A nanobody against the His-Xaa-Ser system protein HxsD

A tyrosine on a helix marks the site where this nanobody meets HxsD, a His-Xaa-Ser system protein from Gammaproteobacteria. Every structure and every effect on binding described here is predicted by computation rather than measured.

Target sequence: MTWPVTLKLDSAAYPLSVVQRAAYSLADTVTIQVGIEANQISLTAHPAESRLTLSPEQAHSLILEHLNDFALRDHIHRETAGLREVLARAALAGCGISQ

Starting nanobody: QLQLQESGPGLVKPSETLSLTCTVSGGSVSNRDASWGWIRQPPGKGLEWIGHIFVGRIRVYNPSLENRVTISVDTSKNQFSLKLSSVTAADTAVYYCARAGVFIESPDDLIGAYRGQGTLVTVSS

In silico complex, binder last:
């Protein structure tokens, strides 16, 4: 594996918000360009200036770990959205705010 | 009072590089809660997002332009920039710089973001 490290991601599994959060969490480690296509998000990474000894294999593994972590967080956030809405409406009703 | 001001040449020759600068005032280009981007509107057409950058090194570009686009940040001048290489007449447009939230849901969030007045760039011989 050589630089740059490139990943092609299914946008249903890795939406833009997930990719951006993962990239943000890696900003001190790699420089990242994100490309957007119809069903696909591409990620191209180079080592950050302070991490020139980082191998492409290490970067690939690290990017996948962060992507999967943020994808799981995103899945949980979406799965709990209905509950959070119910709790928000209940809190508003408890404060005497109708609707 | 955030203000964004585009600057750069209004006329660019075909095959050359279009280069624009956005000066940020009333805020910091280093703000970790913001992304900084470029949008354009060709004559008689809708707004087209070009790309954005956040934390100074994560770039998201429109796939139709990604091979020709570079967005960069200069923190010392509180500016960010657009370079678009190998221009043609199709690149004639009003160019806007913009500020959005740090994580956008889609490129359309940049189009709806706070933007400057815009600057017309004409590509002509």
């Amino acid at each position: 594996m050589t630089w740059p490290v490139t990943l092609k991601l299914d946008s249903a599994a890795y939406p833009l918000s997930v990719v951006q959060r993962a990239a943000y969490s890696l900003a001190d480690t790699v420089t990242i360009q994100v490309g957007i296509e119809a069903n696909q998000i591409s990620l191209t990474a180079h080592p950050a200036e302070s991490r020139l000894t980082l191998s492409p294999e290490q970067a690939h593994s690290l990017i996948l770990e962060h992507l999967n972590d943020f994808a799981l967080r995103d899945h949980i956030h979406r799965e709990t959205a209905g509950l959070r809405e119910v709790l928000a409406r209940a809190a508003l009703a408890g404060c005497g705010i109708s609707q | 009072q955030l203000q964004l001001q585009e600057s750069g040449p209004g006329l660019v020759k075909p095959s050359e590089t279009l280069s624009l600068t956005c000066t940020v005032s009333g805020g910091s280009v280093s703000n970790r809660d913001a992304s900084w981007g470029w949008i354009r509107q060709p004559p008689g057409k809708g707004l087209e997002w070009i790309g954005h950058i956040f934390v100074g090194r994560i770039r998201v570009y429109n796939p139709s332009l990604e091979n020709r686009v570079t967005i960069s940040v200069d923190t010392s001048k509180n500016q960010f920039s657009l370079k678009l290489s190998s221009v043609t007449a199709a690149d004639t447009a009003v160019y806007y710089c913009a500020r959005a939230g740090v994580f956008i849901e889609s490129p359309d969030d940049l189009i709806g973001a706070y933007r400057g007045q815009g600057t017309l760039v004409t590509v002509s011989s």

Residues are numbered sequentially along each chain, not by an antibody scheme. The tyrosine, target Y24, is surrounded by side chains from the binder's CDR2 and CDR3 loops. Beside it, CDR2 pairs backbone to backbone with a target strand at I32 and V34. Each trial modifies the working design, the best variant so far, and is compared with it.

Trial 1. E105V, in CDR3, is predicted to be strongly deleterious. The glutamate only grazes target L16 and S17, yet the variant cannot be placed reliably on the target. Such light contacts do not explain the loss; a β-branched, hydrophobic residue may disturb the loop.

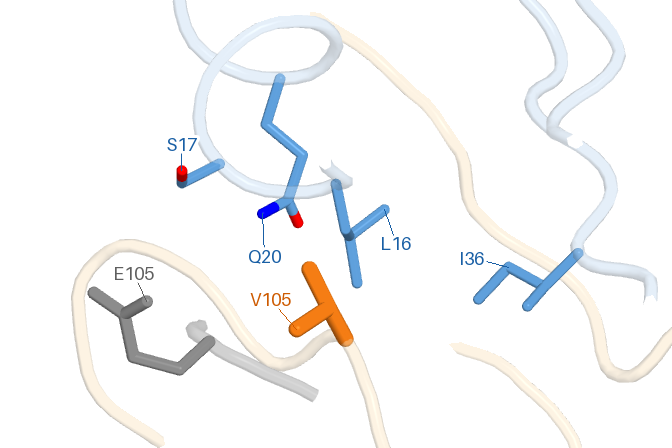
E105V laid onto the earlier design's pose near target L16, S17, Q20 and I36, with the old side chain gray, the new one orange and target residues blue. Only one of the repeated predictions is pictured each time, with dashes for its possible hydrogen bonds; the description keeps to bonds found in a majority of the models.

Trial 2. The CDR2 substitutions R57L, I58T and Y61R together give a large predicted loss. Before the change, R57 hydrogen-bonds to the backbone of target A27 and I32, I58 rests against target A23 and Y24, and Y61 lies on target Q33. No dependable complex emerges afterward, and the three effects cannot be separated.

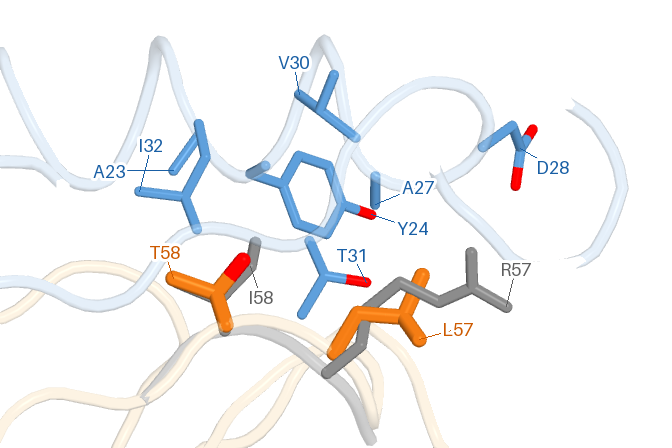
R57L and I58T beside target A23, Y24, A27 and I32.

Trial 3. I104P, in CDR3, is predicted to be roughly neutral and is not kept. Proline gives up isoleucine's contact with target L16 but retains the backbone hydrogen bond to target Q20, which binder V60 now also touches. The isoleucine side chain thus appears dispensable.

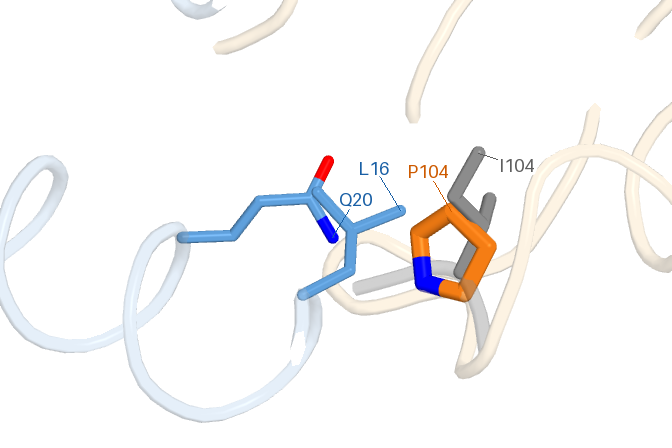
I104P with target L16 and Q20.

Trial 4. With I104L, predicted binding is improved, and this variant becomes the working design. Leucine likewise keeps the backbone bond to target Q20 and loses the packing against target L16, while binder H52 loses its hydrogen bond to Q20. These contacts do not account for the gain.

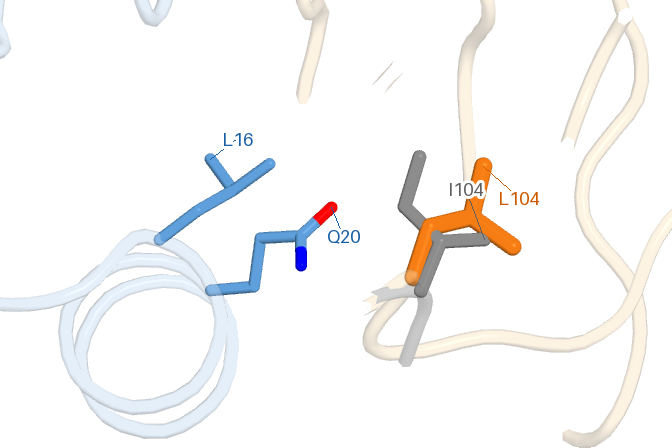
I104L with target L16 and Q20.

Trial 5. Y61K is predicted to weaken binding greatly. The tyrosine lies against target Q33 and pairs its backbone with target V34; with lysine, the binder's placement is uncertain. A flexible, charged chain is probably a poor replacement for a flat ring along this strand.

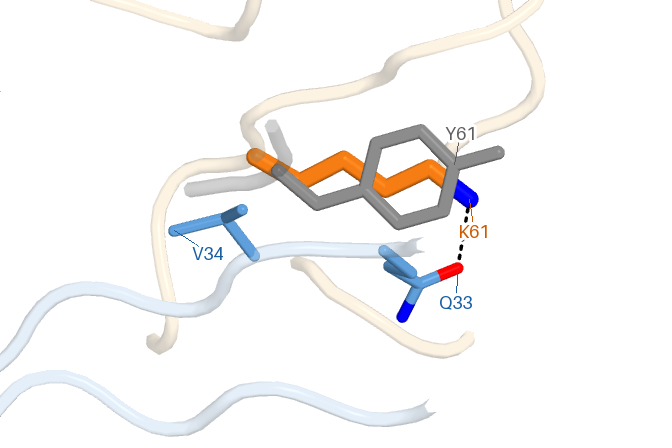
Y61K beside target Q33 and V34.

Trial 6. R32S in CDR1, combined with Y61F and the reversion L104I, is strongly disfavored by the calculation. Binder R32 both packs against and hydrogen-bonds to target Y24, and serine has far less reach. Phenylalanine keeps the ring that meets target Q33 but lacks the hydroxyl. No reliable complex results, and no single substitution can be blamed.

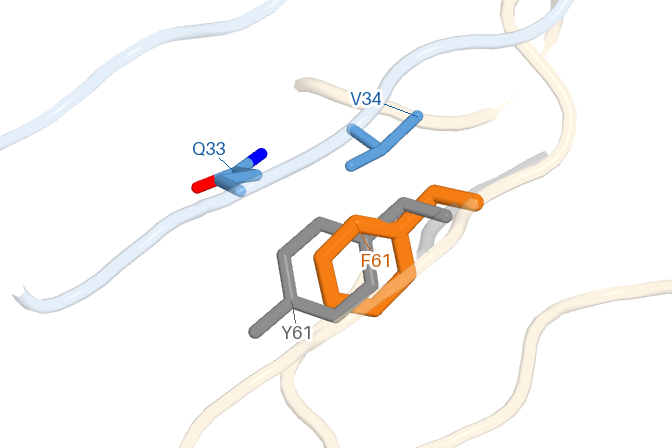
Y61F beside target Q33 and V34.

Trial 7. R57A alone brings a large predicted loss. In the working design, the arginine hydrogen-bonds to the backbone of target A27, forms a salt bridge with target D28 and pairs its main chain with target I32. The alanine variant has no well-defined binding mode, suggesting that the side chain's polar contacts secure this end of the strand pairing.

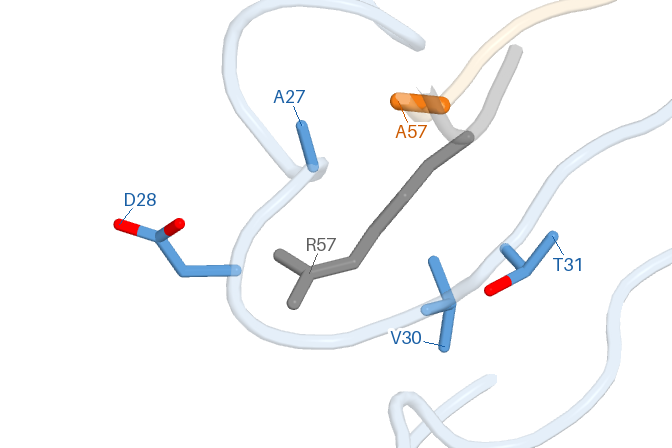
R57A near target A27, D28, V30 and T31.

Trial 8. F54R and R57K in CDR2, with E105S, are predicted to be highly deleterious. A charge replaces the ring lying on target Q20 and Y24, lysine keeps the charge near target D28 without arginine's hydrogen-bonding geometry, and serine shortens a peripheral side chain. Any of these could contribute, since the variant gives no trustworthy structure to inspect.

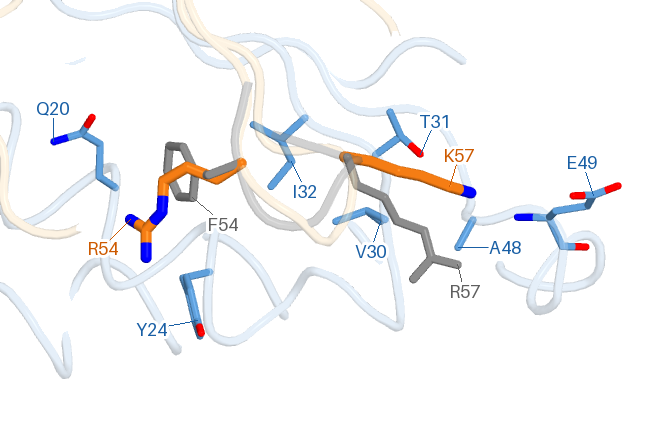
R57K and F54R laid onto the earlier design's pose near target Q20, Y24, T31 and I32.

Trial 9. With R32W, predicted binding is sharply reduced. Arginine offers target Y24 both a packing surface and hydrogen bonds, whereas the tryptophan variant finds no convincing position. A bulky, rigid ring seems unable to reproduce that combination.

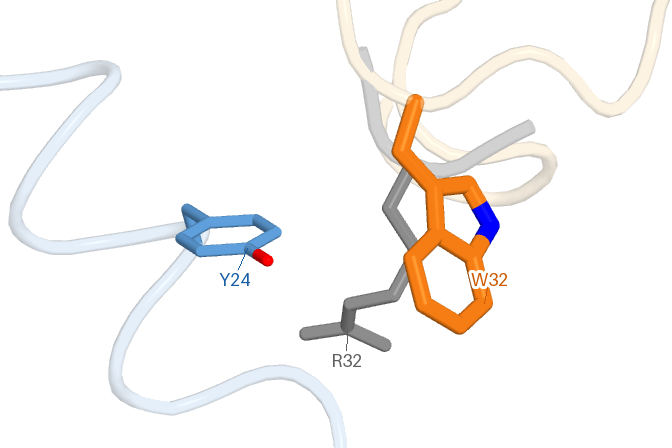
R32W with target Y24.

Trial 10. R59T, in CDR2, is predicted to strengthen binding and joins L104 in the working design. Arginine's contact with target Q33 disappears, but the backbone hydrogen bonds to target I32 and V34 remain. Threonine favors extended backbone conformations, so it may steady the paired strand.

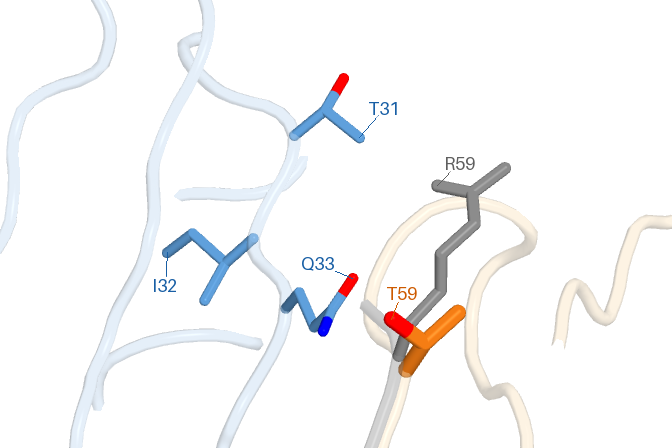
R59T alongside target T31, I32 and Q33.

Trial 11. F54L, with E105D and A113G in CDR3, is disfavored by the calculation. Where phenylalanine packs against target Q20 and Y24, leucine merely brushes Q20. Position 105 stays peripheral, and position 113 makes no lasting target contact. Binder V55 and P107 lose their packing on target A27 and L16, respectively, although binder H52 and Y61 gain hydrogen bonds. Poorer packing is a plausible cause, but F54L is not tested alone.

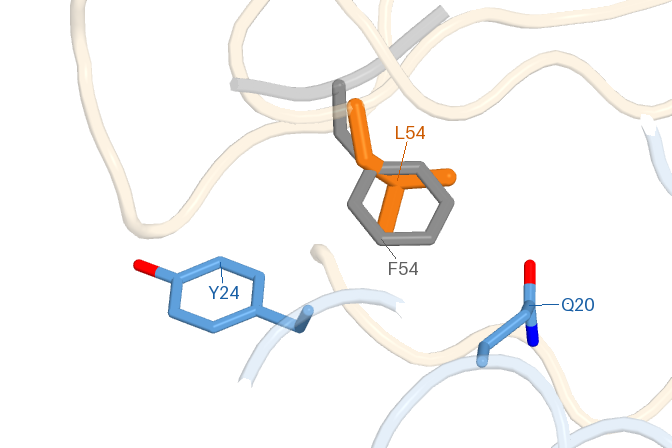
F54L with target Q20 and Y24.

Trial 12. R32F is predicted to weaken binding severely. Phenylalanine cannot supply a side-chain hydrogen bond to target Y24, and the modelled complex becomes unreliable. Taken with the tryptophan result, this suggests that aromatic surface cannot replace arginine's long chain and polar tip.

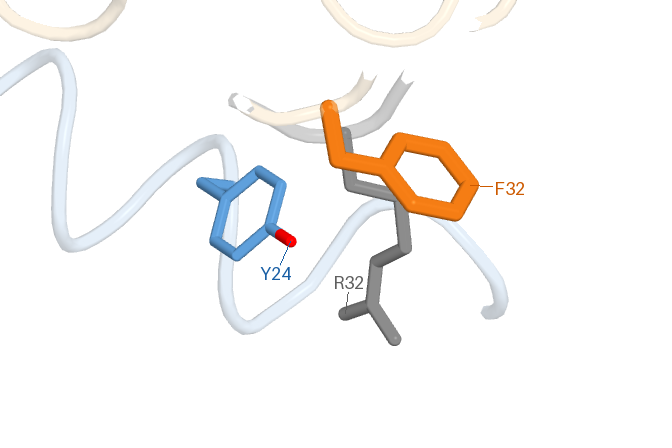
R32F with target Y24.

Trial 13. F54N, T59N and L104I together produce a large predicted loss. One asparagine removes the ring against target Q20 and Y24, and the other puts a weaker strand former opposite target I32 and V34. Isoleucine reverses an earlier predicted gain. The variant has no credible placement, and each substitution's share is unknown.

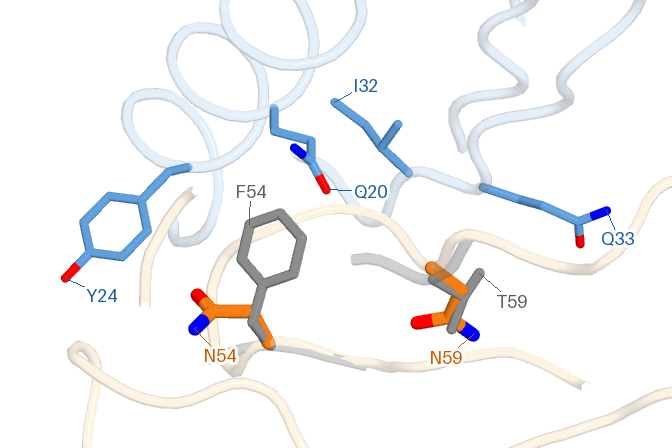
T59N and F54N laid onto the earlier design's pose near target Q20, Y24, I32 and Q33.

Trial 14. F103Y, in CDR3, is predicted to be strongly deleterious. The phenylalanine nestles against target Q20, R21 and Y24, and adding a hydroxyl leaves the binding mode unresolved. There may be no room for the oxygen, or no partner to compensate for burying it.

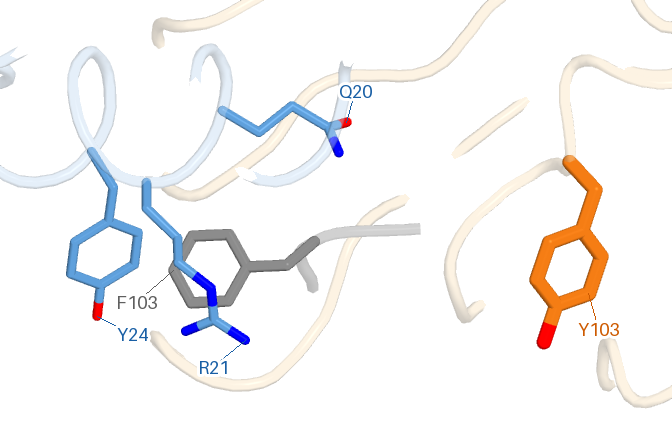
F103Y among target Q20, R21 and Y24.

Trial 15. F54Y is predicted to weaken binding. The ring still rests on target Q20 and Y24, and the tyrosine adds a hydrogen bond to the Q20 backbone, so the contacts alone do not explain the loss. The new bond may not repay the cost of stripping water from the hydroxyl.

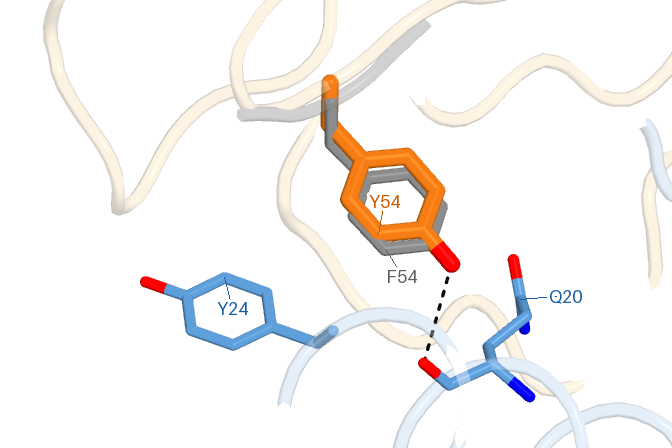
F54Y with target Q20 and Y24.

Trial 16. A34Y in CDR1, with E105K and D108E in CDR3, is predicted to be beneficial, and all three enter the working design. Binder positions 34 and 108 make no persistent target contact before or after. Lysine grazes target L16, where glutamate grazes both L16 and S17. The contacts leave the gain unexplained, though position 105 evidently need not be acidic in this combination.

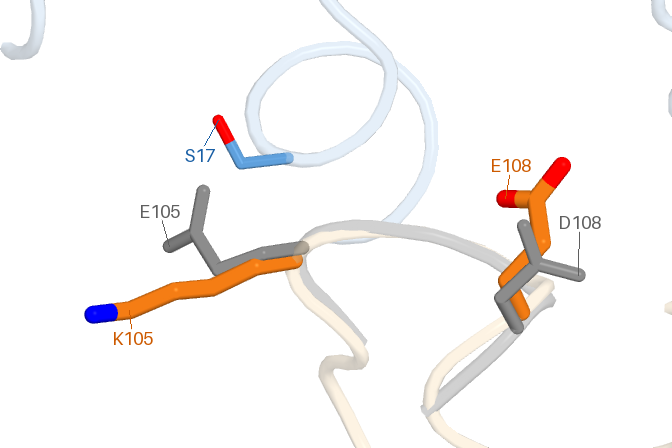
E105K and D108E with target S17.

The best design overall carries A34Y, R59T, I104L, E105K and D108E. Its predicted binding is much improved over the start, and its interface is modelled with moderate confidence.

Final nanobody: QLQLQESGPGLVKPSETLSLTCTVSGGSVSNRDYSWGWIRQPPGKGLEWIGHIFVGRITVYNPSLENRVTISVDTSKNQFSLKLSSVTAADTAVYYCARAGVFLKSPEDLIGAYRGQGTLVTVSS

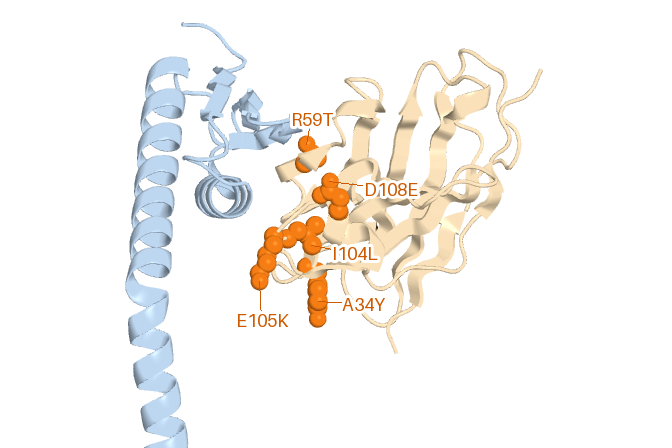
The whole final complex, with the target pale blue, the binder pale orange and side chains that differ from the start as orange spheres.

The predictions favor a binder that encloses target Y24 while pairing with the neighboring strand. Against the helix, they prefer phenylalanine at binder positions 54 and 103, arginine at 32 to meet the tyrosine, and leucine at 104, whose backbone bonds to target Q20. Along the strand, they prefer arginine at binder position 57 to reach the backbone of target A27, threonine at 59 opposite target I32 and V34, and tyrosine at 61 against target Q33.

The substitutions they disfavor individually are an added hydroxyl on either phenylalanine, tryptophan or phenylalanine at binder position 32, alanine at 57, lysine at 61 and valine at 105. The predicted gains come with the side chains around target Y24 left intact, from changes at positions that meet the target through their backbone or hardly at all.